# Shaping a nanobody against a PemK-like, MazF-like toxin

The target is a PemK-like, MazF-like toxin of a type II toxin-antitoxin system from Eubacteriales, possibly one domain of a larger protein. The site lies toward its C-terminus, where a helix sits beside a short strand and neighbouring loops. The binder is a 112-residue nanobody.

Target sequence: MSVAVKGRRQIIVGDQKYIWYVALDDDSPYHFLNIVSDDKCLILSCPLKTETEYVISKGRVFQTKATNGVWNRYLLPFKTPDVITPAFVERLIVWATQITDAVPIYDIGLPV

Starting nanobody: EVQLVESGGGLVQAGGSLRLSCVASGIIISTRTIAWYRQPPGNERDWVATIFAYYEEYADSVKGRFTVSRDNAKNTLYLQMNSLEPEDTATYYCWDFRNQIWGQGTLVTVSS

Co-folded model of the target and the binder:
């Protein structure tokens, strides 16, 4: 593996493989948890240590529904931990793929 | 119209067990994040447990003693409470993340 791949990890949830990593955002002071499914249909970015807990859907599918590639923010029903673990990543993936209760939030100065 | 109705509260001795129910109408609980909270007399509401899909999460104070579950056919969420302590005395509420609503609550009193 090259240095550019260092810090990216794999996780299998159900029958689907995902890559996840935490990285400092280029345009803000926040670290983001990033999750990408192998087929790239699910793409999530979750800013960490924000006052409002939310996730950004950037892919083509979210909570079983097509998104047409539109970036949307959704409120999380749980807090992000201080240290991101595979268990938390799995929890976020399950919430983003297996239920239909996401609450959209709109651009009011929140990180992208 | 969305409604959550808790029941099963009562008086129980320390070390005893009790099962609470939360009957939902107007939503399908298997597609939602639903939580249990409790409010001790004269105190703020505290988070107890959350369930969505196959995920269950518990407050540290109740881990190993409380179990959340659901019966989808009855659209009902349960909280099984074992090894009850006087500190568990509270009004217990269920809460639906999607609609941000509470039930009316059910009182649990644990005597020494």
């Amino acid at each position: 593996m090259s240095v550019a791949v260092k810090g990216r990890r794999q996780i299998i949830v159900g029958d689907q493989k995902y890559i996840w990593y935490v990285a400092l955002d280029d345009d803000s002071p926040y670290h983001f948890l990033n999750i990408v499914s192998d087929d790239k249909c699910l793409i999530l970015s979750c800013p960490l240590k924000t006052e409002t807990e939310y996730v950004i859907s950037k892919g083509r599918v979210f909570q079983t529904k097509a998104t047409n590639g539109v970036w949307n923010r959704y409120l999380l029903p749980f807090k992000t931990p201080d240290v991101i673990t595979p268990a938390f990543v799995e929890r976020l993936i399950v919430w983003a793929t297996q239920i239909t209760d996401a609450v959209p939030i709109y651009d009011i100065g929140l990180p992208v | 119209e969305v409604q959550l109705v808790e029941s099963g509260g009562g008086l129980v001795q320390a070390g005893g067990s009790l099962r609470l129910s939360c009957v939902a109408s107007g939503i399908i609980i298997s597609t939602r994040t639903i939580a249990w909270y409790r409010q001790p007399p004269g105190n703020e509401r505290d988070w107890v447990a959350t369930i969505f899909a196959y995920y269950e999460e518990y407050a540290d104070s109740v881990k190993g003693r409380f179990t959340v579950s659901r019966d989808n056919a009855k659209n009902t969420l349960y909280l099984q409470m074992n090894s009850l302590e006087p500190e568990d005395t509270a009004t217990y509420y269920c809460w639906d993340f999607r609609n941000q609503i509470w039930g009316q609550g059910t009182l649990v009193t644990v005597s020494s």

Every structure here is computed, and every effect comes from scoring a modelled interface, with nothing measured in the lab. Residues are numbered sequentially along each chain, without an antibody numbering scheme. Each variant alters the working design, meaning the best nanobody so far, and is compared with it.

## 1. What do Tyr55Asp in CDR2 and Phe97Val in CDR3 do together?

Result: Predicted binding is much weaker, and the starting design stays.

Tyr55 lies against the target's Glu90, Arg91 and Val94, while Phe97 covers its Leu75, Leu76, Pro77 and Val103. Without these rings, no reliable complex emerges. Lost nonpolar surface and an acid near Glu90 are plausible causes, but cannot be separated.

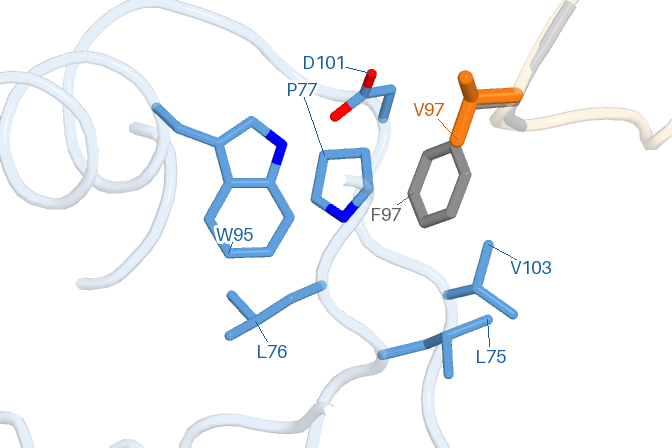
Phe97Val laid onto the earlier pose near Leu75, Pro77 and Val103, with the old side chain gray, the new one orange and target residues blue. Each close-up shows one of several predicted models, with close polar atoms joined by dashes; the discussion ignores those that don't recur across predictions.

## 2. How does Phe97Ile fare alone?

Result: Predicted affinity decreases.

Isoleucine only grazes the target's Pro77, Asp101 and Val103, and the binder's Asp96 ends up near the like-charged Asp101. A branched side chain seems to cover this patch less well than a flat ring.

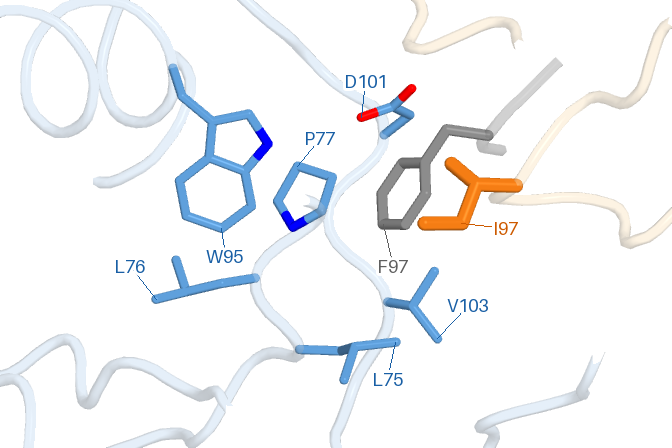
Phe97Ile with the target's Leu75, Leu76, Pro77 and Val103.

## 3. What happens with Thr31Ser in CDR1?

Result: Predicted binding is essentially unchanged, so Thr31 stays.

Both residues make the same backbone-to-backbone hydrogen bond with the target's Thr100, which probably explains why losing a methyl group matters little.

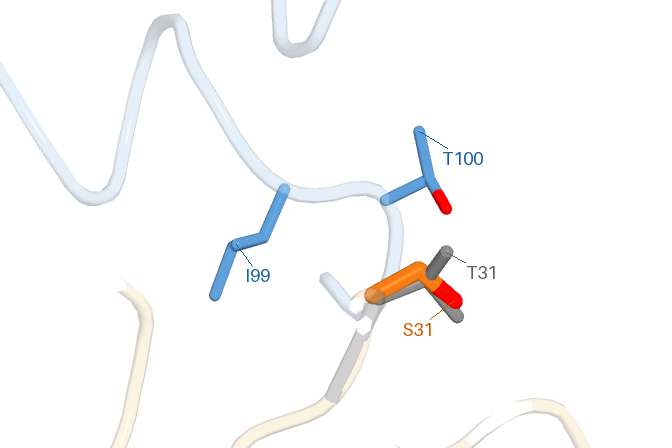
Thr31Ser beside the target's Ile99 and Thr100.

## 4. And Thr33His, further along CDR1?

Result: The variant has weaker predicted binding.

Histidine keeps the packing against the target's Pro77 and the backbone hydrogen bond to its Asp101. It loses the second bond to Asp101, made by threonine's hydroxyl, and that is the likely cost.

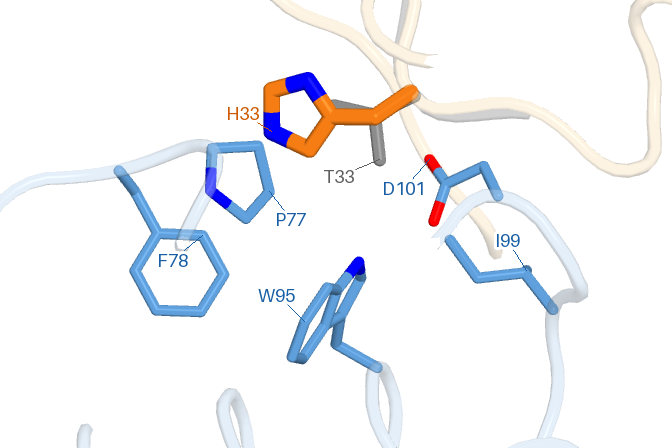
Thr33His among the target's Pro77, Trp95 and Asp101.

## 5. What comes of pairing Arg32Val in CDR1 with Phe97His?

Result: Predicted affinity increases, and this becomes the working design.

Val32 rests against the target's Asp101, which arginine only brushed. His97 gives up Leu76 but packs against the target's Leu75, Pro77, Asp101 and Val103, and hydrogen-bonds to the Leu75 backbone. Elsewhere, the binder's Thr31 gains a hydrogen bond, while its Tyr54 and Arg98 each lose one. A ring that can also hydrogen-bond may suit the exposed strand, though either substitution could be responsible.

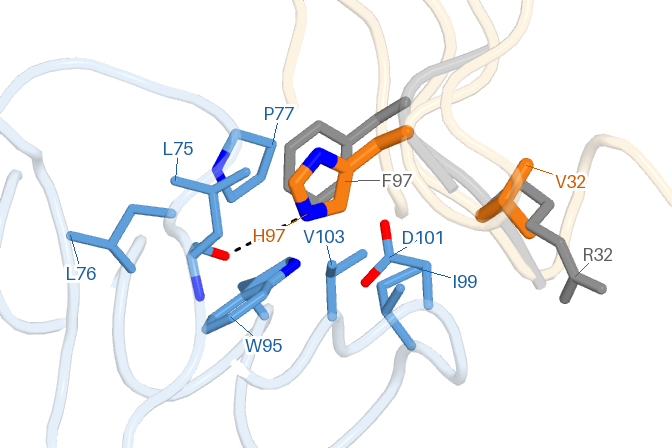
Phe97His and Arg32Val with the target's Leu75, Pro77, Asp101 and Val103.

## 6. What is the effect of Phe52Thr in CDR2?

Result: Predicted binding is far weaker.

Phe52 nestles among the target's Phe78, Val94, Trp95, Ile99 and Arg91. With threonine, the model cannot place the nanobody confidently. A small polar side chain presumably leaves this largely hydrophobic pocket unfilled.

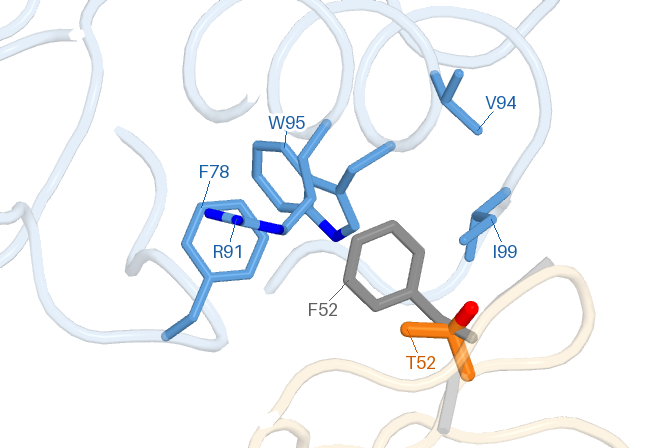
Phe52Thr with the target's Phe78, Arg91, Val94, Trp95 and Ile99.

## 7. How does Thr33His behave alongside Val32 and His97?

Result: Predicted affinity decreases again.

The side-chain hydrogen bond to the target's Asp101 disappears as before, and the binder's Thr31 loses a bond to Thr100. New bonds from the binder's Tyr54 and Tyr55 to the target helix apparently do not compensate.

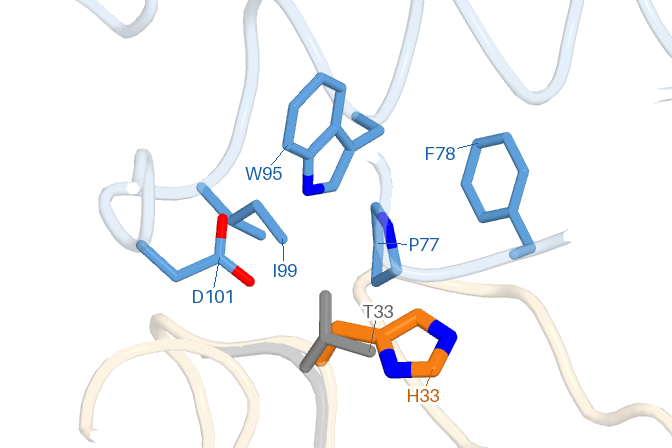
Thr33His near the target's Pro77, Ile99 and Asp101.

## 8. What about Thr31Ile with CDR2's Phe52Lys, Ala53Asn and Tyr54Leu?

Result: Predicted affinity falls sharply.

No dependable pose is found. Lys52 would put a charge into the hydrophobic pocket, next to the target's Arg91. That makes it the leading suspect, given the Phe52Thr outcome, although the other substitutions may contribute.

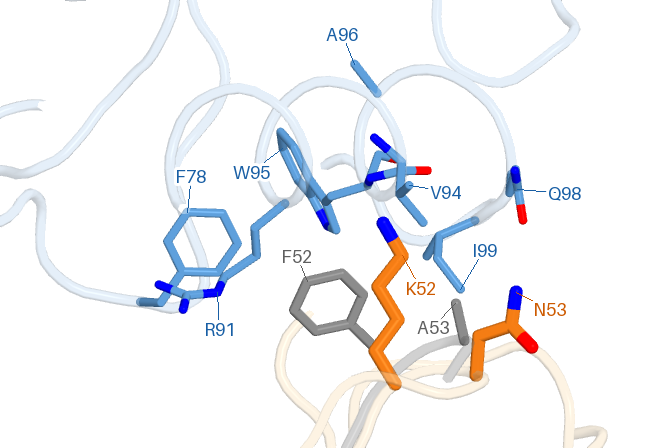
Phe52Lys and Ala53Asn laid onto the earlier pose, near the target's Phe78, Arg91, Trp95 and Ile99.

## 9. Where do Val32Lys, Thr33Ser, Tyr54Arg and His97Trp lead?

Result: This combination is predicted to bind much more weakly.

The original residues touch the target's Asp101, Pro77, Val94 and Leu75, among others, and the variant has no trustworthy pose. Tryptophan may be too bulky for the space histidine occupies, but no single cause is established.

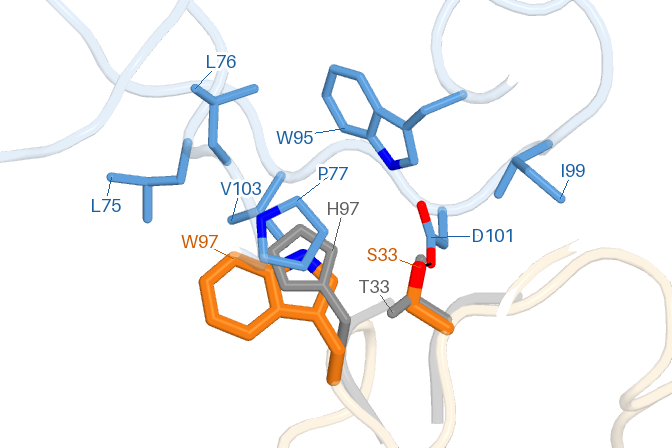
His97Trp and Thr33Ser with the target's Leu75, Pro77 and Asp101.

## 10. What follows from Thr31Ile, Tyr55Leu and CDR3's His97Glu and Gln100Ile?

Result: Predicted binding weakens greatly.

The binder's Tyr55 hydrogen-bonds to the target's Glu90, which leucine's side chain cannot do, and Glu97 would replace a ring with an acid near the target's Asp101. With the modelled complex uncertain, these remain guesses.

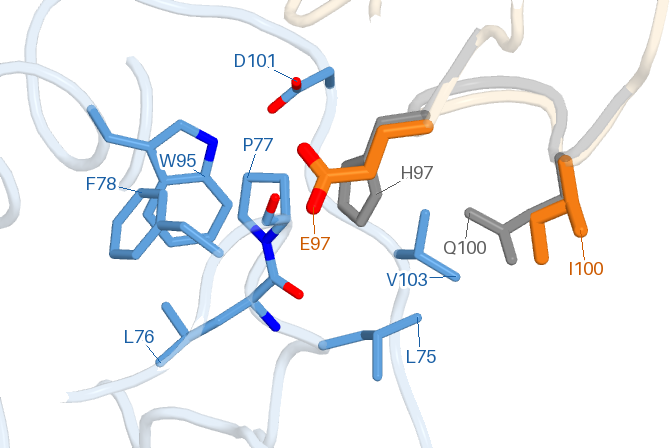
His97Glu and Gln100Ile laid onto the earlier pose, beside the target's Leu75, Pro77, Asp101 and Val103.

## 11. How do Phe52Trp, Ala53Lys, Tyr55Phe and CDR3's Arg98Gln combine?

Result: There is a large decrease in predicted affinity.

Positions 52 and 55 stay aromatic, yet no convincing complex forms. Tryptophan or lysine might crowd the target's Val94 and Ile99, and glutamine removes a positive charge beside its Asp101. The blame cannot be divided.

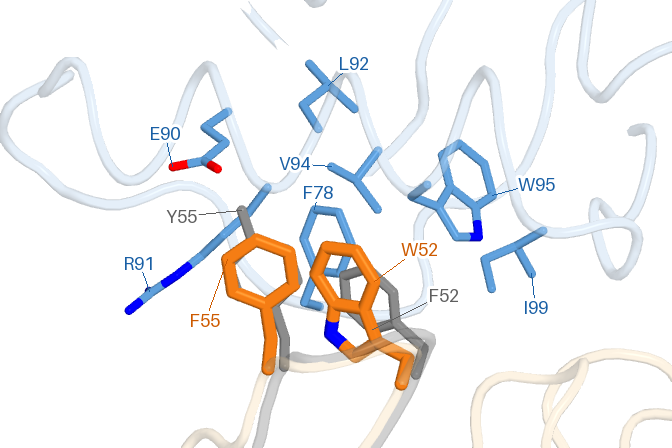
Phe52Trp and Tyr55Phe with the target's Phe78, Glu90, Arg91 and Val94.

## 12. What do Thr31Lys, Thr33Ser, Tyr54Gly and His97Trp yield?

Result: The model predicts far weaker binding.

The pose is again unreliable. Ser33 and Trp97 recur from variant 9, hinting that one disturbs the contacts around the target's Pro77, but both variants also replace Tyr54, which touches the target's Val94.

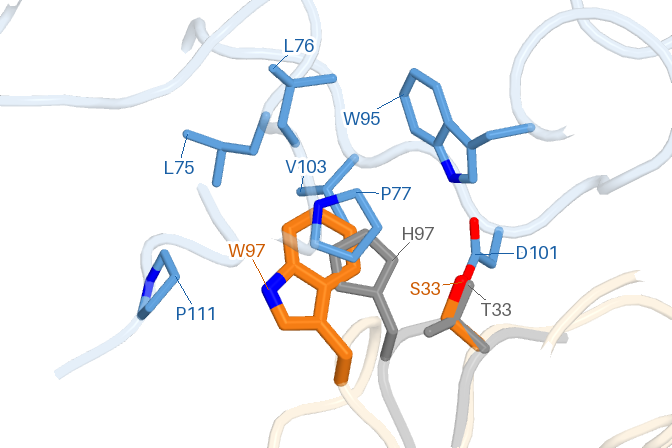
His97Trp and Thr33Ser near the target's Leu75, Pro77, Trp95 and Val103.

## 13. What does Glu57Met do in CDR2?

Result: Predicted binding is stronger, and Met57 joins the working design.

Glutamate forms a salt bridge with the target's Arg91. Methionine gives that up, still packs against Arg91, and reaches the target's Phe78 and Phe88. The binder's framework Trp47 now meets Phe78 and Lys79, and its Thr50 hydrogen-bonds to the Pro77 backbone, while Thr31 and Val32 lose their hold. Covering the aromatic patch appears to be worth more than an exposed charge pair.

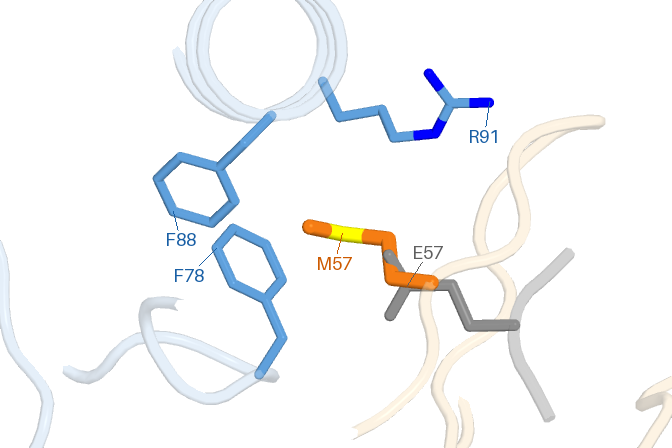
Glu57Met with the target's Phe78, Phe88 and Arg91.

## 14. What about Ser30Gly, Val32Lys and Ile34Met in CDR1, plus Ala53Gly?

Result: Predicted affinity increases, and all four substitutions carry forward.

Positions 30 and 34 have no steady target contact before or after. Lys32 just reaches the target's Asp101, and Gly53, like alanine, only skims its Ile99. Elsewhere, the binder's Thr50 gains packing with Phe78, Arg98 regains a hydrogen bond to the Ala102 backbone, and His97 loses contact with Asp101. The substituted residues' own contacts explain little, so the benefit may come through loop shape.

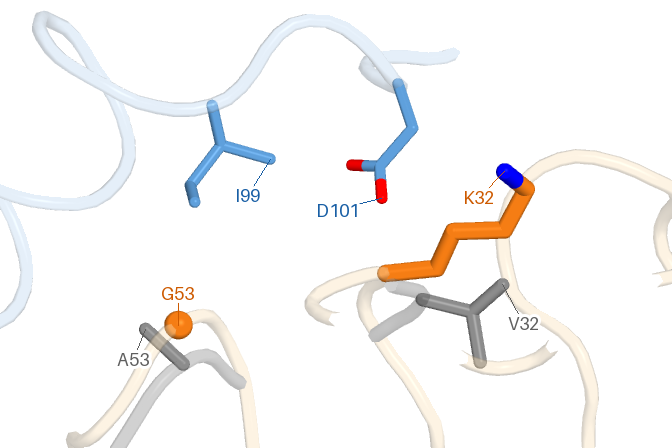
Ala53Gly and Val32Lys near the target's Ile99 and Asp101.

## 15. How does Tyr55Met compare?

Result: Predicted affinity holds about level, and Tyr55 is retained.

Methionine matches tyrosine's packing against the target's Arg91 and Val94 and also touches Glu90. A long nonpolar side chain seems sufficient here, with or without a ring.

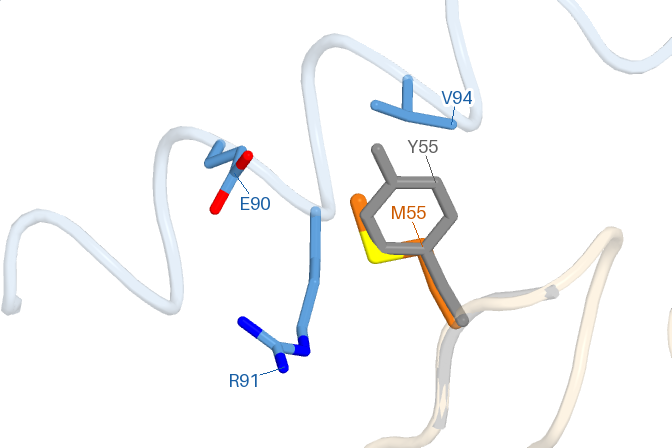
Tyr55Met against the target's Glu90, Arg91 and Val94.

## 16. What changes with Arg98Lys?

Result: Predicted binding is much the same, so Arg98 remains.

Lysine keeps the positive charge and the contact with the target's Asp101, but loses the hydrogen bond to its Ala102 backbone. That bond appears to add little.

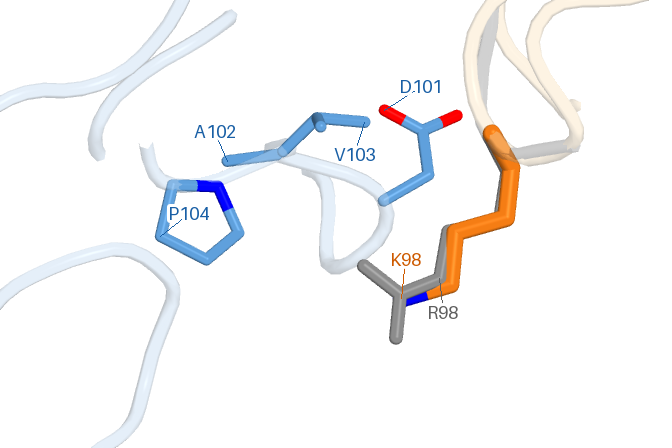
Arg98Lys beside the target's Asp101, Ala102 and Val103.

## 17. What do Thr31Lys and CDR2's Thr50Ile bring?

Result: Predicted affinity drops steeply.

Position 31 only grazes the target's Ile99 either way. Ile50 still touches the target's Phe78 but loses both the packing and the hydrogen bond with Pro77. The binder's Trp47 also leaves Phe78 and Lys79, and its Asp60 parts from the target's like-charged Asp82. The missing hydroxyl at position 50 is the likelier cause, though it is not tested alone.

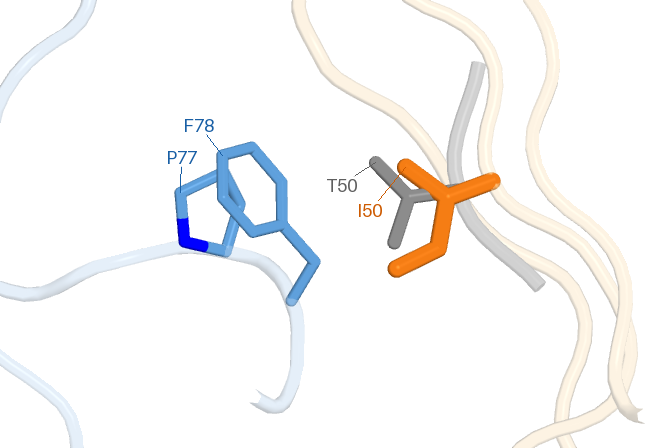
Thr50Ile with the target's Pro77 and Phe78.

## 18. What happens with Lys32Asn, Gly53Ala, Met57Glu and His97Phe?

Result: Predicted binding becomes much weaker.

The last three substitutions restore starting residues. Glu57 recovers its salt bridge with the target's Arg91 but leaves Phe78 and Phe88. Phe97 cannot make histidine's hydrogen bond to the Leu75 backbone, and the binder's Trp47 contacts and Thr50 hydrogen bond vanish. Added contacts, including Asn32 with the target's Asp101 and Tyr55 with its Glu90, seem not to make up the loss. This fits variant 13 without isolating position 57.

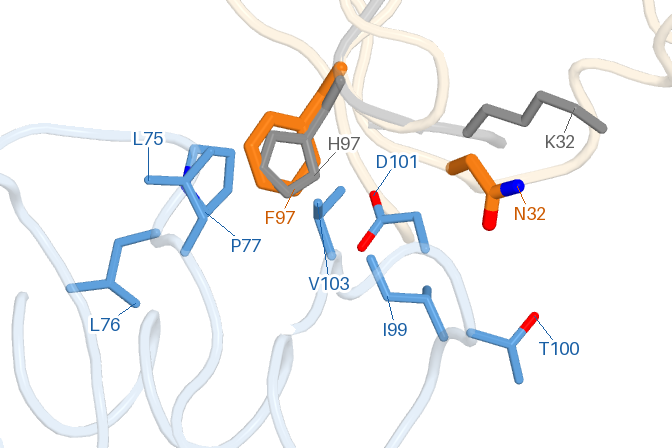
His97Phe and Lys32Asn with the target's Leu75, Pro77, Asp101 and Val103.

## What this target wants from a binder

The best design is variant 14, which differs from the start by Ser30Gly, Arg32Lys, Ile34Met, Ala53Gly, Glu57Met and Phe97His. Its predicted binding is far stronger than the starting nanobody's, and its modelled interface is confident.

Final nanobody: EVQLVESGGGLVQAGGSLRLSCVASGIIIGTKTMAWYRQPPGNERDWVATIFGYYEMYADSVKGRFTVSRDNAKNTLYLQMNSLEPEDTATYYCWDHRNQIWGQGTLVTVSS

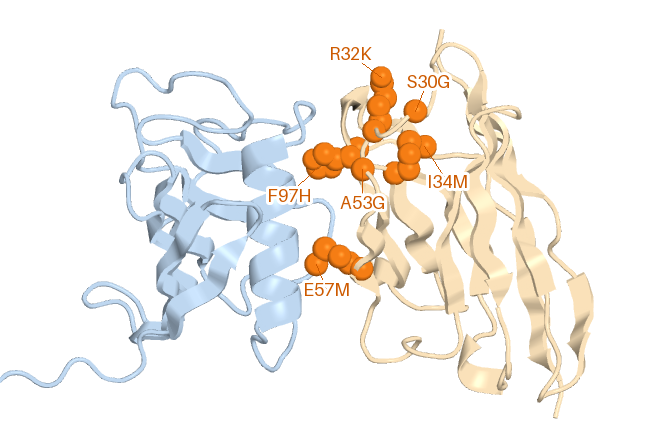
The final complex, with the target pale blue, the binder pale orange and side chains that differ from the start as orange spheres.

The predictions favor hydrophobic coverage around the target's Phe78 and adjacent helix. The binder's Phe52 fills the pocket, Met57 reaches Phe78 and Phe88, and Trp47 lies alongside. Position 55 accepts tyrosine or methionine against the target's Arg91 and Val94.

Along the target's strand and loops, they favor compact side chains that both pack and hydrogen-bond: Thr33 bonding to Asp101 and Trp95, Thr50 to the Pro77 backbone, and His97 to the Leu75 backbone. Support for Thr50 and His97 comes from combined substitutions and is less direct. Arginine or lysine serves at position 98, beside the target's Asp101.

The predictions argue against a small polar residue at binder position 52, histidine at 33, isoleucine at 97, and choosing the salt bridge at 57 over hydrophobic contact. Removing the hydroxyl at 50 also looks risky.